Editing a minibinder against an ArsR family regulator

A tryptophan sits in the middle of a mostly helical site on this target, a DNA-binding transcriptional regulator of the ArsR family. Around it, nonpolar side chains mix with arginines and acidic residues. The binder is a 63-residue minibinder with three helices.

Target sequence: MSDEEIDRIFQALATATRRDILRRTIEDELSVSSLARDYDMSFAAVQKHVAVLEAAGLVIKRAEGRERLVRADPTMIARARALLARYEELWRSRIARLDALLAEQAGTEPPHDDARDPRTREGE

Starting binder: MSLDFVERFFRGFEESFRRVYEKRKDSRSPEEIRRAIFEELEDVDAPLREAAGKTLREILELL

Co-folded model of the target and the binder:
């Protein structure tokens, strides 16, 4: 999976409305018109959300007459789940390391005095 | 198919940051904690760094 694909998936999943659109379109095809009616949002705002989801590959659009029907792509959702699971593991590892580093830097080590000092004095 | 994994990811992400901050706030300034977190994330993908930055801003503003 390319960095650009990863970026699009992350951005698509970061907004609650887009996650709800995915959830609702897993088992049903829904039109952009019906999605707009269901949200307290303009038609244009829903179209933007669907475009972000489509660019990430998470939905497929299908023309039926004058309507565009939206359905979640279960293969891409499974890939997104695997991606987030890998990032979750990485993230937990980095936080654990960070926590250990901060504990060490908090003065659990005795500091040696910074020798600003005495052997090279300019004559105090 | 469930999308619970997405909510679990972002919730876990937020909880991890908050736990580090609360644990270290008495020995470190907020700026030191933020800097250390961003240094640890320097080499990860930009979307994860952006999510971390948003989460840290929300936590520090509540404190």
């Amino acid at each position: 999976m390319s960095d650009e694909e990863i970026d699009r998936i992350f951005q698509a999943l970061a907004t609650a409305t887009r996650r709800d659109i995915l959830r609702r379109t897993i088992e049903d095809e829904l039109s952009v018109s019906s999605l707009a009616r269901d949200y307290d949002m303009s038609f244009a705002a829903v179209q933007k959300h669907v475009a972000v989801l489509e660019a990430a590959g998470l939905v497929i659009k299908r023309a039926e007459g004058r309507e565009r029907l939206v359905r979640a792509d279960p293969t891409m959702i499974a890939r997104a789940r695997a991606l987030l699971a890998r990032y979750e593991e990485l993230w937990r590892s980095r936080i654990a390391r960070l926590d250990a580093l901060l504990a060490e830097q908090a003065g659990t080590e005795p500091p040696h005095d910074d020798a600003r000092d005495p052997r090279t004095r300019e004559g105090e | 198919m469930s999308l619970d994994f997405v909510e679990r990811f972002f919730r876990g992400f937020e909880e991890s940051f908050r736990r580090v901050y609360e644990k270290r706030k008495d020995s470190r300034s907020p700026e030191e904690i933020r800097r250390a977190i961003f240094e640890e994330l320097e080499d990860v993908d930009a979307p994860l760094r952006e999510a971390a930055g948003k989460t840290l801003r929300e936590i520090l503003e509540l404190l």

All structures and binding effects here are computed rather than measured, and may be mistaken. Each design edits the best design so far, initially the starting binder, and is compared with it. Edits always name binder residues, and they carry forward only when the design improves.

Q: Binder loop residue R28 touches target Q105 and A106, while E40 in helix 2 salt-bridges target R97 and contacts R94 and L98. What is the predicted binding outcome of R28->K/E40->K?

A: Impaired binding, with no reliable placement on the target. Reversing a charge beside target arginines is a plausible cause, though the two edits are not separated.

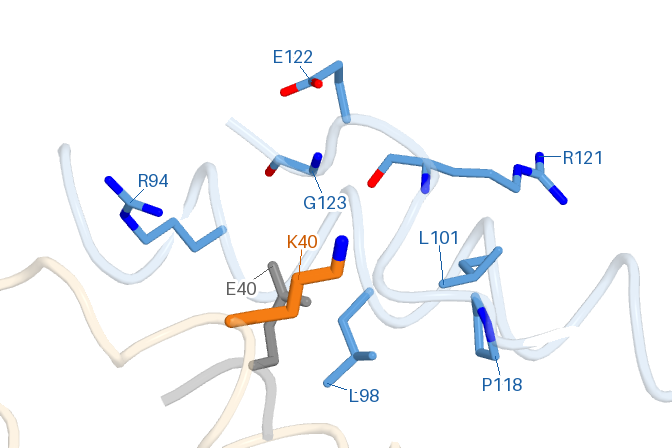
E40->K near target R94 and L98, with the old side chain gray, the new one orange and target residues blue. These views use one predicted model apiece and draw its polar contacts as dashes; the discussion ignores those that don't recur across predictions.

Q: Binder F10 in helix 1 rests against target L13 and A14. Is predicted binding diminished in the F10->W variant?

A: No, it is about the same. The tryptophan keeps those contacts, reaches target F10 and R19, and hydrogen-bonds to the target's L13 backbone. The larger ring appears to fit without benefit, so phenylalanine stays.

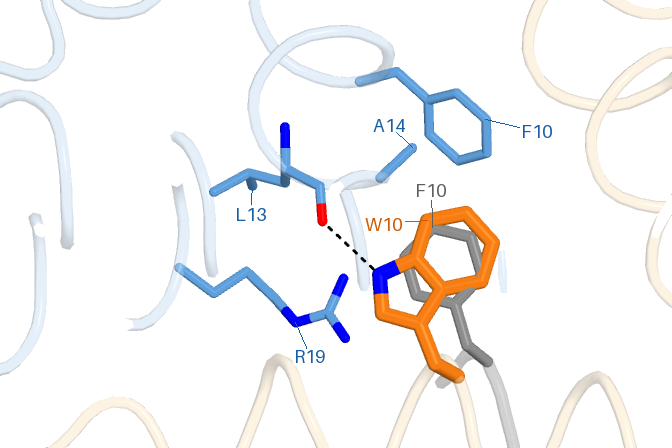
F10->W beside target F10, L13, A14 and R19.

Q: In helix 1, binder E7 salt-bridges target R19, and binder R24 pairs with target D99 while touching L102 and A103. What does E7->M/R24->A do to the modelled interaction?

A: It loosens it greatly, and no dependable complex emerges. Both replacements are uncharged, so losing the salt bridges may be responsible.

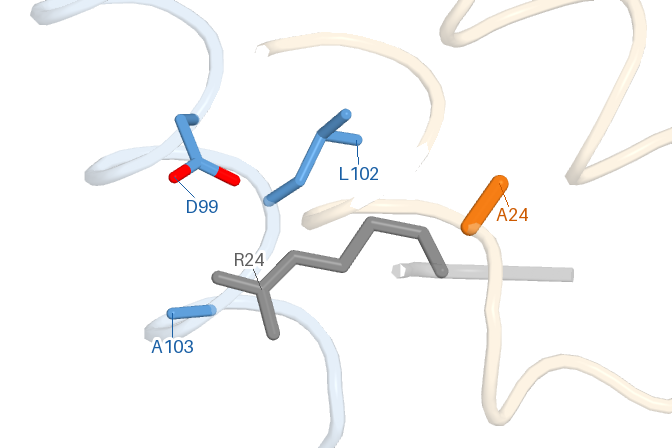
R24->A laid onto the earlier pose, with target D99, L102 and A103.

Q: Binder loop residue D45 hydrogen-bonds to target Y87 but lies near the like charge of target D3. Should I prioritize D45->F when choosing binders to make?

A: No particular reason; predicted binding is essentially unchanged. The phenylalanine finds no lasting partner. Relief of repulsion may offset the lost hydrogen bond.

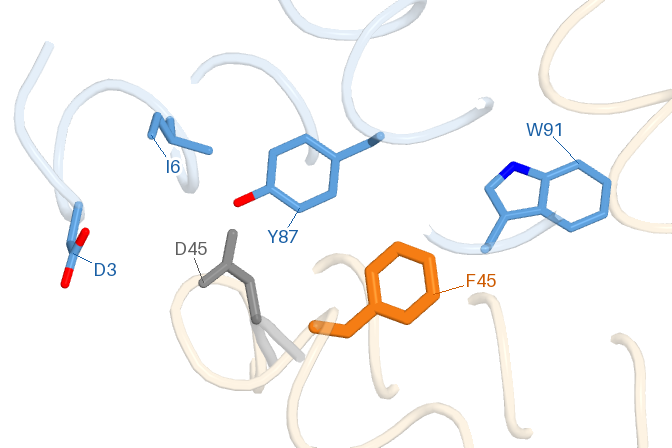
D45->F with target D3, I6, Y87 and W91.

Q: Binder E40 pairs with target R97, and binder D45 leans on target Y87. Is predicted binding stronger or weaker with E40->D/D45->M?

A: Much weaker, with the binder's position uncertain. Since position 45 tolerates phenylalanine, suspicion falls on aspartate at 40, which keeps the charge but may lack the reach. The methionine could also contribute.

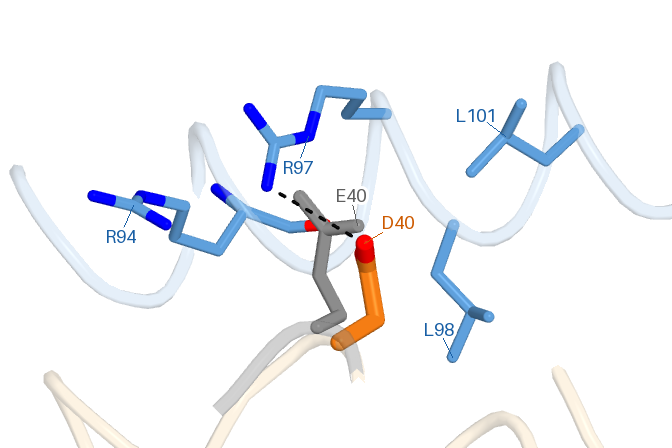
E40->D with target R94, R97 and L98.

Q: Binder F9 in helix 1 sits among target F10, L84, Y87 and E88, and binder R24 salt-bridges target D99. How would you characterise the predicted outcome of F9->L/R24->Y?

A: Improved binding, and both edits carry forward. The leucine keeps the old neighbours except target Y87. The tyrosine hydrogen-bonds to the target's D99 side chain and the backbones of D99 and A103, and lies against L102. A ring tipped with a hydroxyl seems suited to this partly polar patch, but either edit could supply the gain.

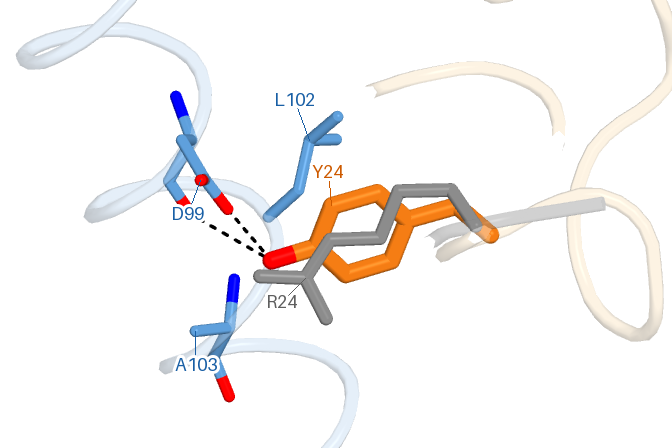
R24->Y with target D99, L102 and A103.

Q: Binder R28 now only grazes target L102 and Q105, while L48 in helix 3 nestles against target Y87 and L90. Does R28->E/L48->I diminish predicted binding?

A: Yes, severely, and no trustworthy pose remains. Charge reversal in the loop or a poorly fitting branched side chain in the helix could be at fault; the contacts do not settle it.

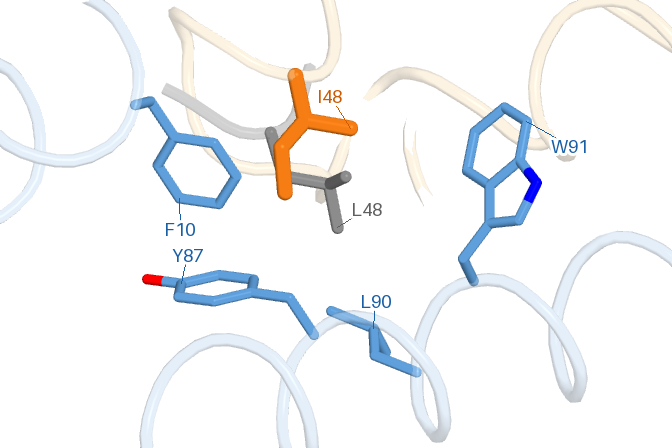
L48->I with target F10, Y87, L90 and W91.

Q: Binder V20 in helix 1 scarcely reaches target I95 and L102. Say what V20->I does to the predicted interaction.

A: It tightens it, and the edit is kept. Isoleucine settles against target L98 and D99, and binder E40 gains a salt bridge to target R94. The extra carbon probably fills space that valine leaves open.

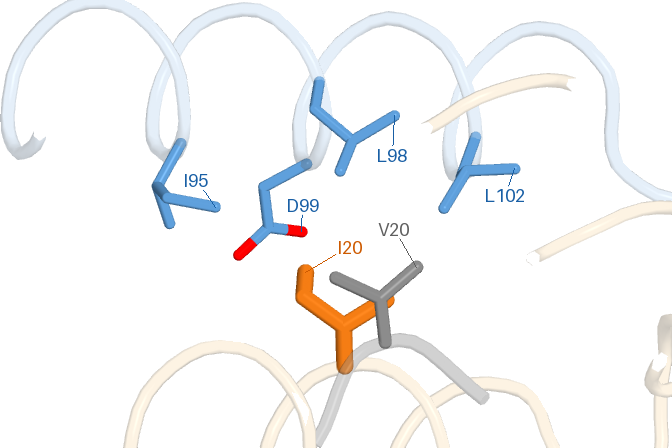
V20->I with target I95, L98, D99 and L102.

Q: Binder loop residue D26 has no regular target partner, whereas binder E40 now salt-bridges target R94 and R97. Should I prioritize D26->G/E40->Q?

A: No, deprioritize it; predicted binding falls. The glycine also stays out of steady contact. Glutamine hydrogen-bonds to target R97 and touches L98, but being neutral it forms no salt bridges, which likely explains the drop.

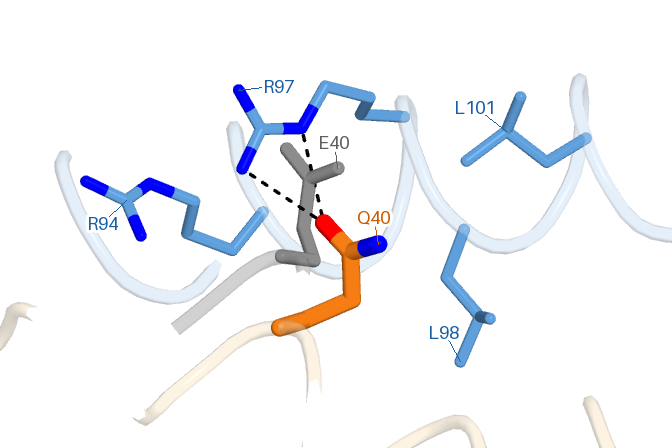
E40->Q with target R94, R97, L98 and L101.

Q: Binder S2, in the opening loop, makes no consistent target contact, and binder E40 pairs with target R94 and R97. Pick the word for predicted binding with S2->D/E40->Q: stronger or weaker?

A: Weaker. The aspartate's backbone hydrogen-bonds to target R81, but that apparently cannot make up for the salt bridges lost at binder position 40.

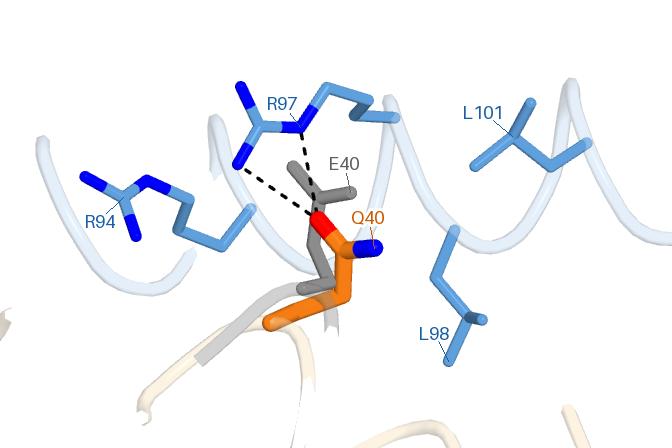
E40->Q beside target R94, R97 and L98.

Q: Binder E40 still pairs with target R94 and R97 in the best design so far. Characterise the predicted outcome of E40->Q alone.

A: Impaired binding. Glutamine keeps the backbone hydrogen bond to target R94 and hydrogen-bonds to R97. It is nearly the size of glutamate, so this isolated edit suggests that the negative charge itself matters.

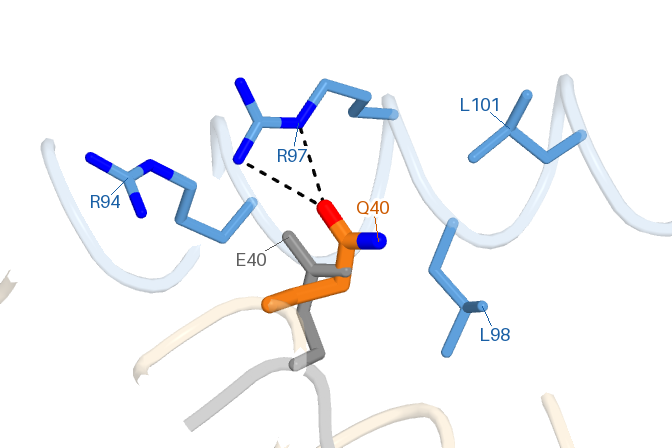
E40->Q among target R94, R97, L98 and L101.

Q: Binder I20 contacts target L98 and D99, and binder R28 hydrogen-bonds to the target backbone at L102 and Q105. Is predicted binding diminished by I20->R/R28->H?

A: Yes, diminished. The new arginine salt-bridges target D99, but binder K23 loses its own bridge there. Histidine keeps the bond to target L102 and loses that to Q105. Competition for one acid, or the shorter loop side chain, may account for the loss.

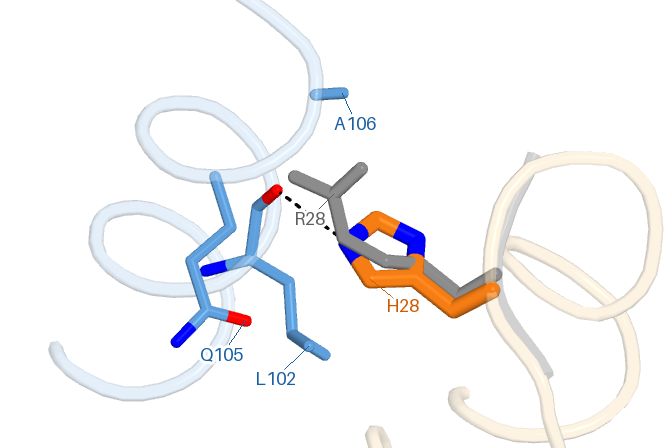
R28->H with target L102, Q105 and A106, the old binder laid onto the new pose.

Q: Binder F13 and F17 in helix 1 both press against the central tryptophan, target W91. What does F13->Y/F17->L do to the modelled interaction?

A: It loosens it. Tyrosine stays on target W91, but leucine leaves it and merely brushes I95. Thinner packing around the tryptophan is a likely reason, although the added hydroxyl may also carry a cost.

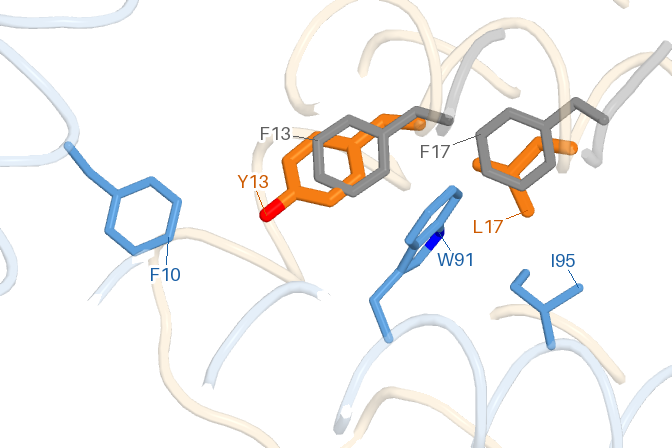
F13->Y/F17->L with target F10, W91 and I95.

Q: In the binder's loops, R28 bonds to the backbone of target L102 and Q105, and V44 touches target R94. Does R28->S/V44->P deserve priority?

A: No; predicted binding falls sharply, without a convincing bound arrangement. Serine may be too short for those bonds, and proline may distort its loop.

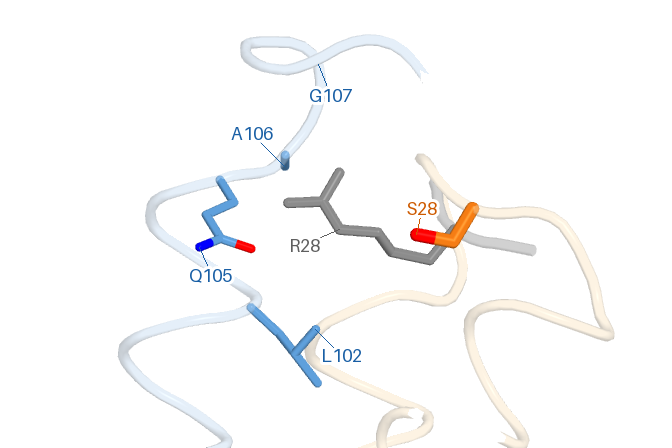
R28->S laid onto the earlier pose, with target L102, Q105 and A106.

Q: In helix 1, binder R8 salt-bridges target E88, and binder F13 lies on target W91. Is R8->H/F13->L expected to bind more strongly or more weakly?

A: Far more weakly, and its placement is unresolved. Histidine is short and mostly neutral, and leucine has no ring, so both the charge pair and the aromatic packing may suffer.

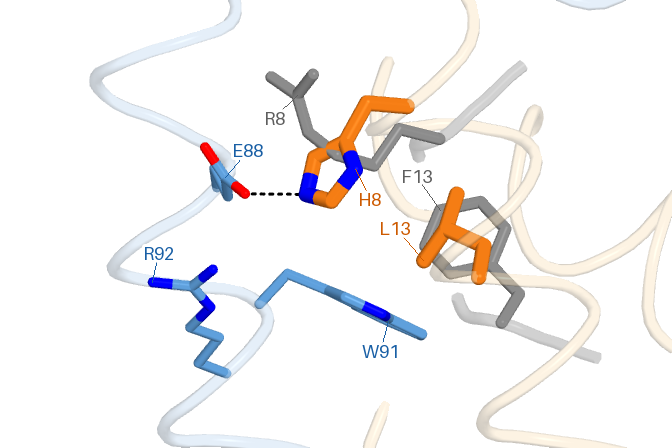
R8->H/F13->L with target E88, W91 and R92.

Q: Also in helix 1, binder F5 fits among target I77, A80, R81 and L84, and binder R19 salt-bridges target D99. What is the computed outcome of F5->H/R19->N?

A: Greatly impaired binding. Histidine touches target R81 and A85 and hydrogen-bonds to E88, leaving I77, A80 and L84. Asparagine finds no stable partner. Uncovering the nonpolar patch and removing the salt bridge are both plausible causes.

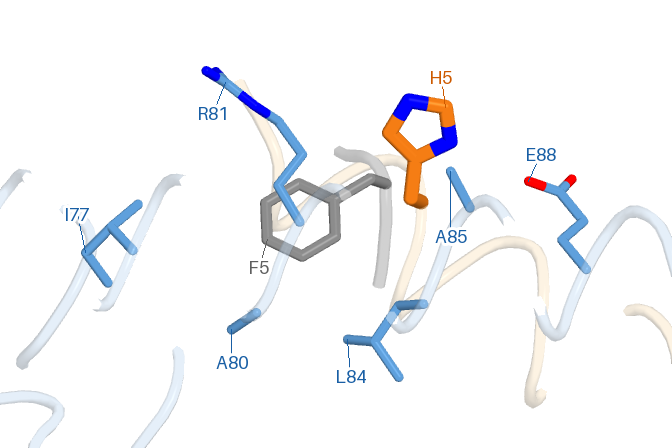
F5->H with target I77, A80, R81, L84, A85 and E88.

Q: Binder F13 meets target W91, and binder R28 reaches target L102, Q105 and A106. Does F13->L/R28->G diminish predicted binding?

A: Yes, greatly, leaving no reliable pose to inspect. Both designs with leucine at 13 fare very badly, which hints that the ring matters, but each carries another edit.

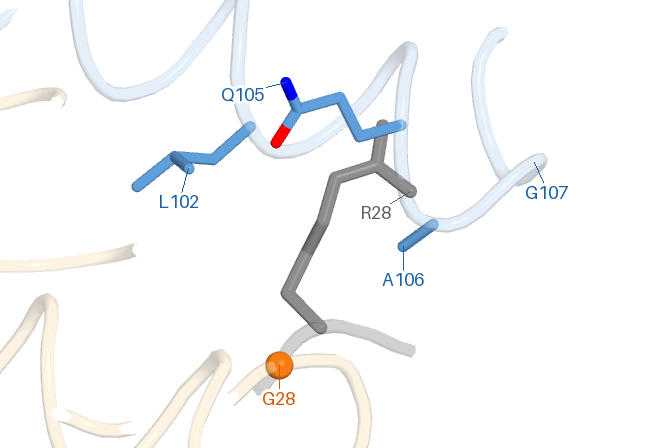
R28->G with target L102, Q105 and A106.

Q: Binder V6 in helix 1 contacts target L13, R19 and L84, and binder loop residue V44 touches only target R94. Say what V6->A/V44->L does to the predicted interaction.

A: It tightens it, and both edits are kept. Leucine spans target L90, W91 and R94, while alanine just skims target R19 and L84. Nearby, binder L9 and F10 gain contacts. Leucine may improve packing around the tryptophan, or alanine may let helix 1 settle closer; neither is tested alone.

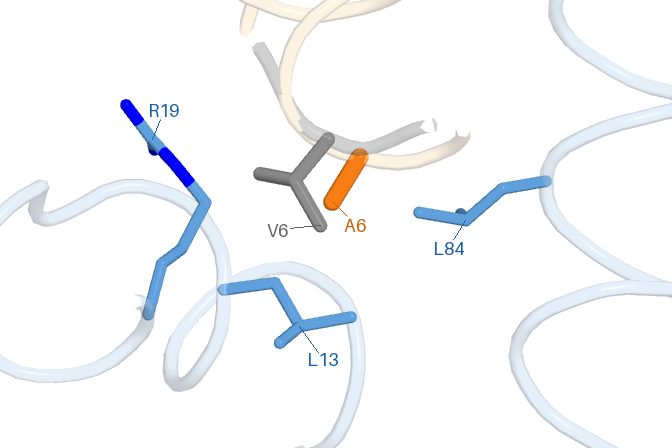
V6->A with target L13, R19 and L84.

Q: Neither binder S2 in the opening loop nor E50 in helix 3 holds a steady contact with the target. Should I prioritize S2->D/E50->R?

A: Yes, prioritize it; predicted binding rises, and both edits stay. Arginine salt-bridges target D7, and binder P47 gains contact with target D3, while the new aspartate has no lasting partner. Matching this acidic patch with a positive charge is the likelier explanation, though it is not isolated.

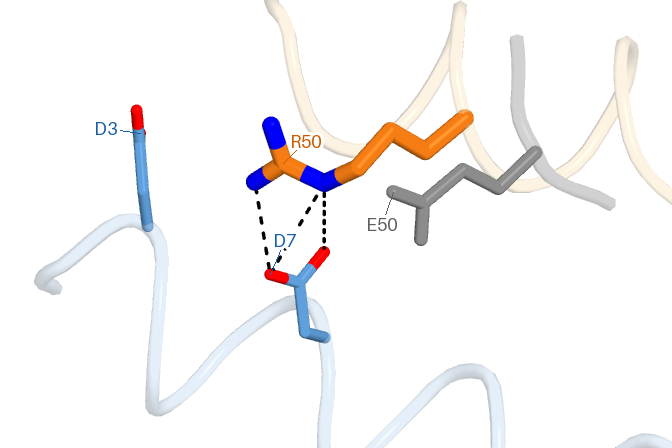
E50->R with target D3 and D7.

The best design overall carries S2->D/V6->A/F9->L/V20->I/R24->Y/V44->L/E50->R. It is predicted to bind far better than the starting binder, with a confidently modelled interface.

Final binder: MDLDFAERLFRGFEESFRRIYEKYKDSRSPEEIRRAIFEELEDLDAPLRRAAGKTLREILELL

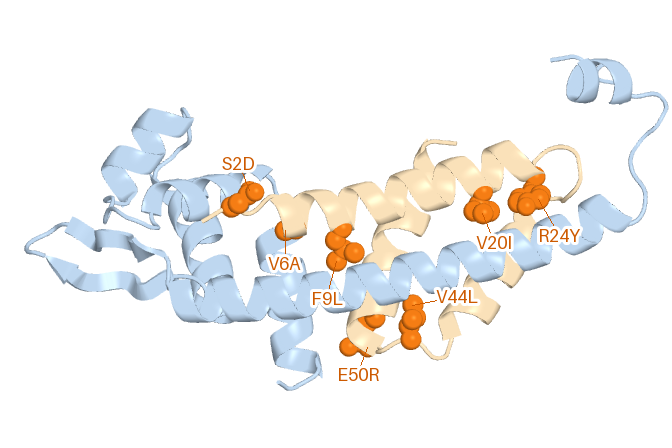
The whole final complex, with the target pale blue, the binder pale orange and side chains that differ from the start as orange spheres.

The predictions favor a nonpolar cluster around target W91, with phenylalanines at binder positions 13 and 17 and leucines at 41 and 44. On either side, they favor binder F5 against target A80 and L84, and isoleucine over valine at binder position 20. Bulk alone does not seem to help: tryptophan at 10 and phenylalanine at 45 add nothing, while smaller residues at 6 and 9 appear in improved designs.

Around that core, the predictions favor complementary polar groups: binder E40 opposite target R97, binder R8 opposite target E88, binder R50 opposite target D7, and binder R19, K23 and Y24 around target D99. Support is firmest for binder I20 and E40, where edits are tested alone. The predictions argue against neutralizing E40 and, on the weaker evidence of paired edits, against shortening it or reversing its charge, making position 5 polar, removing the rings beside target W91, or replacing binder R28.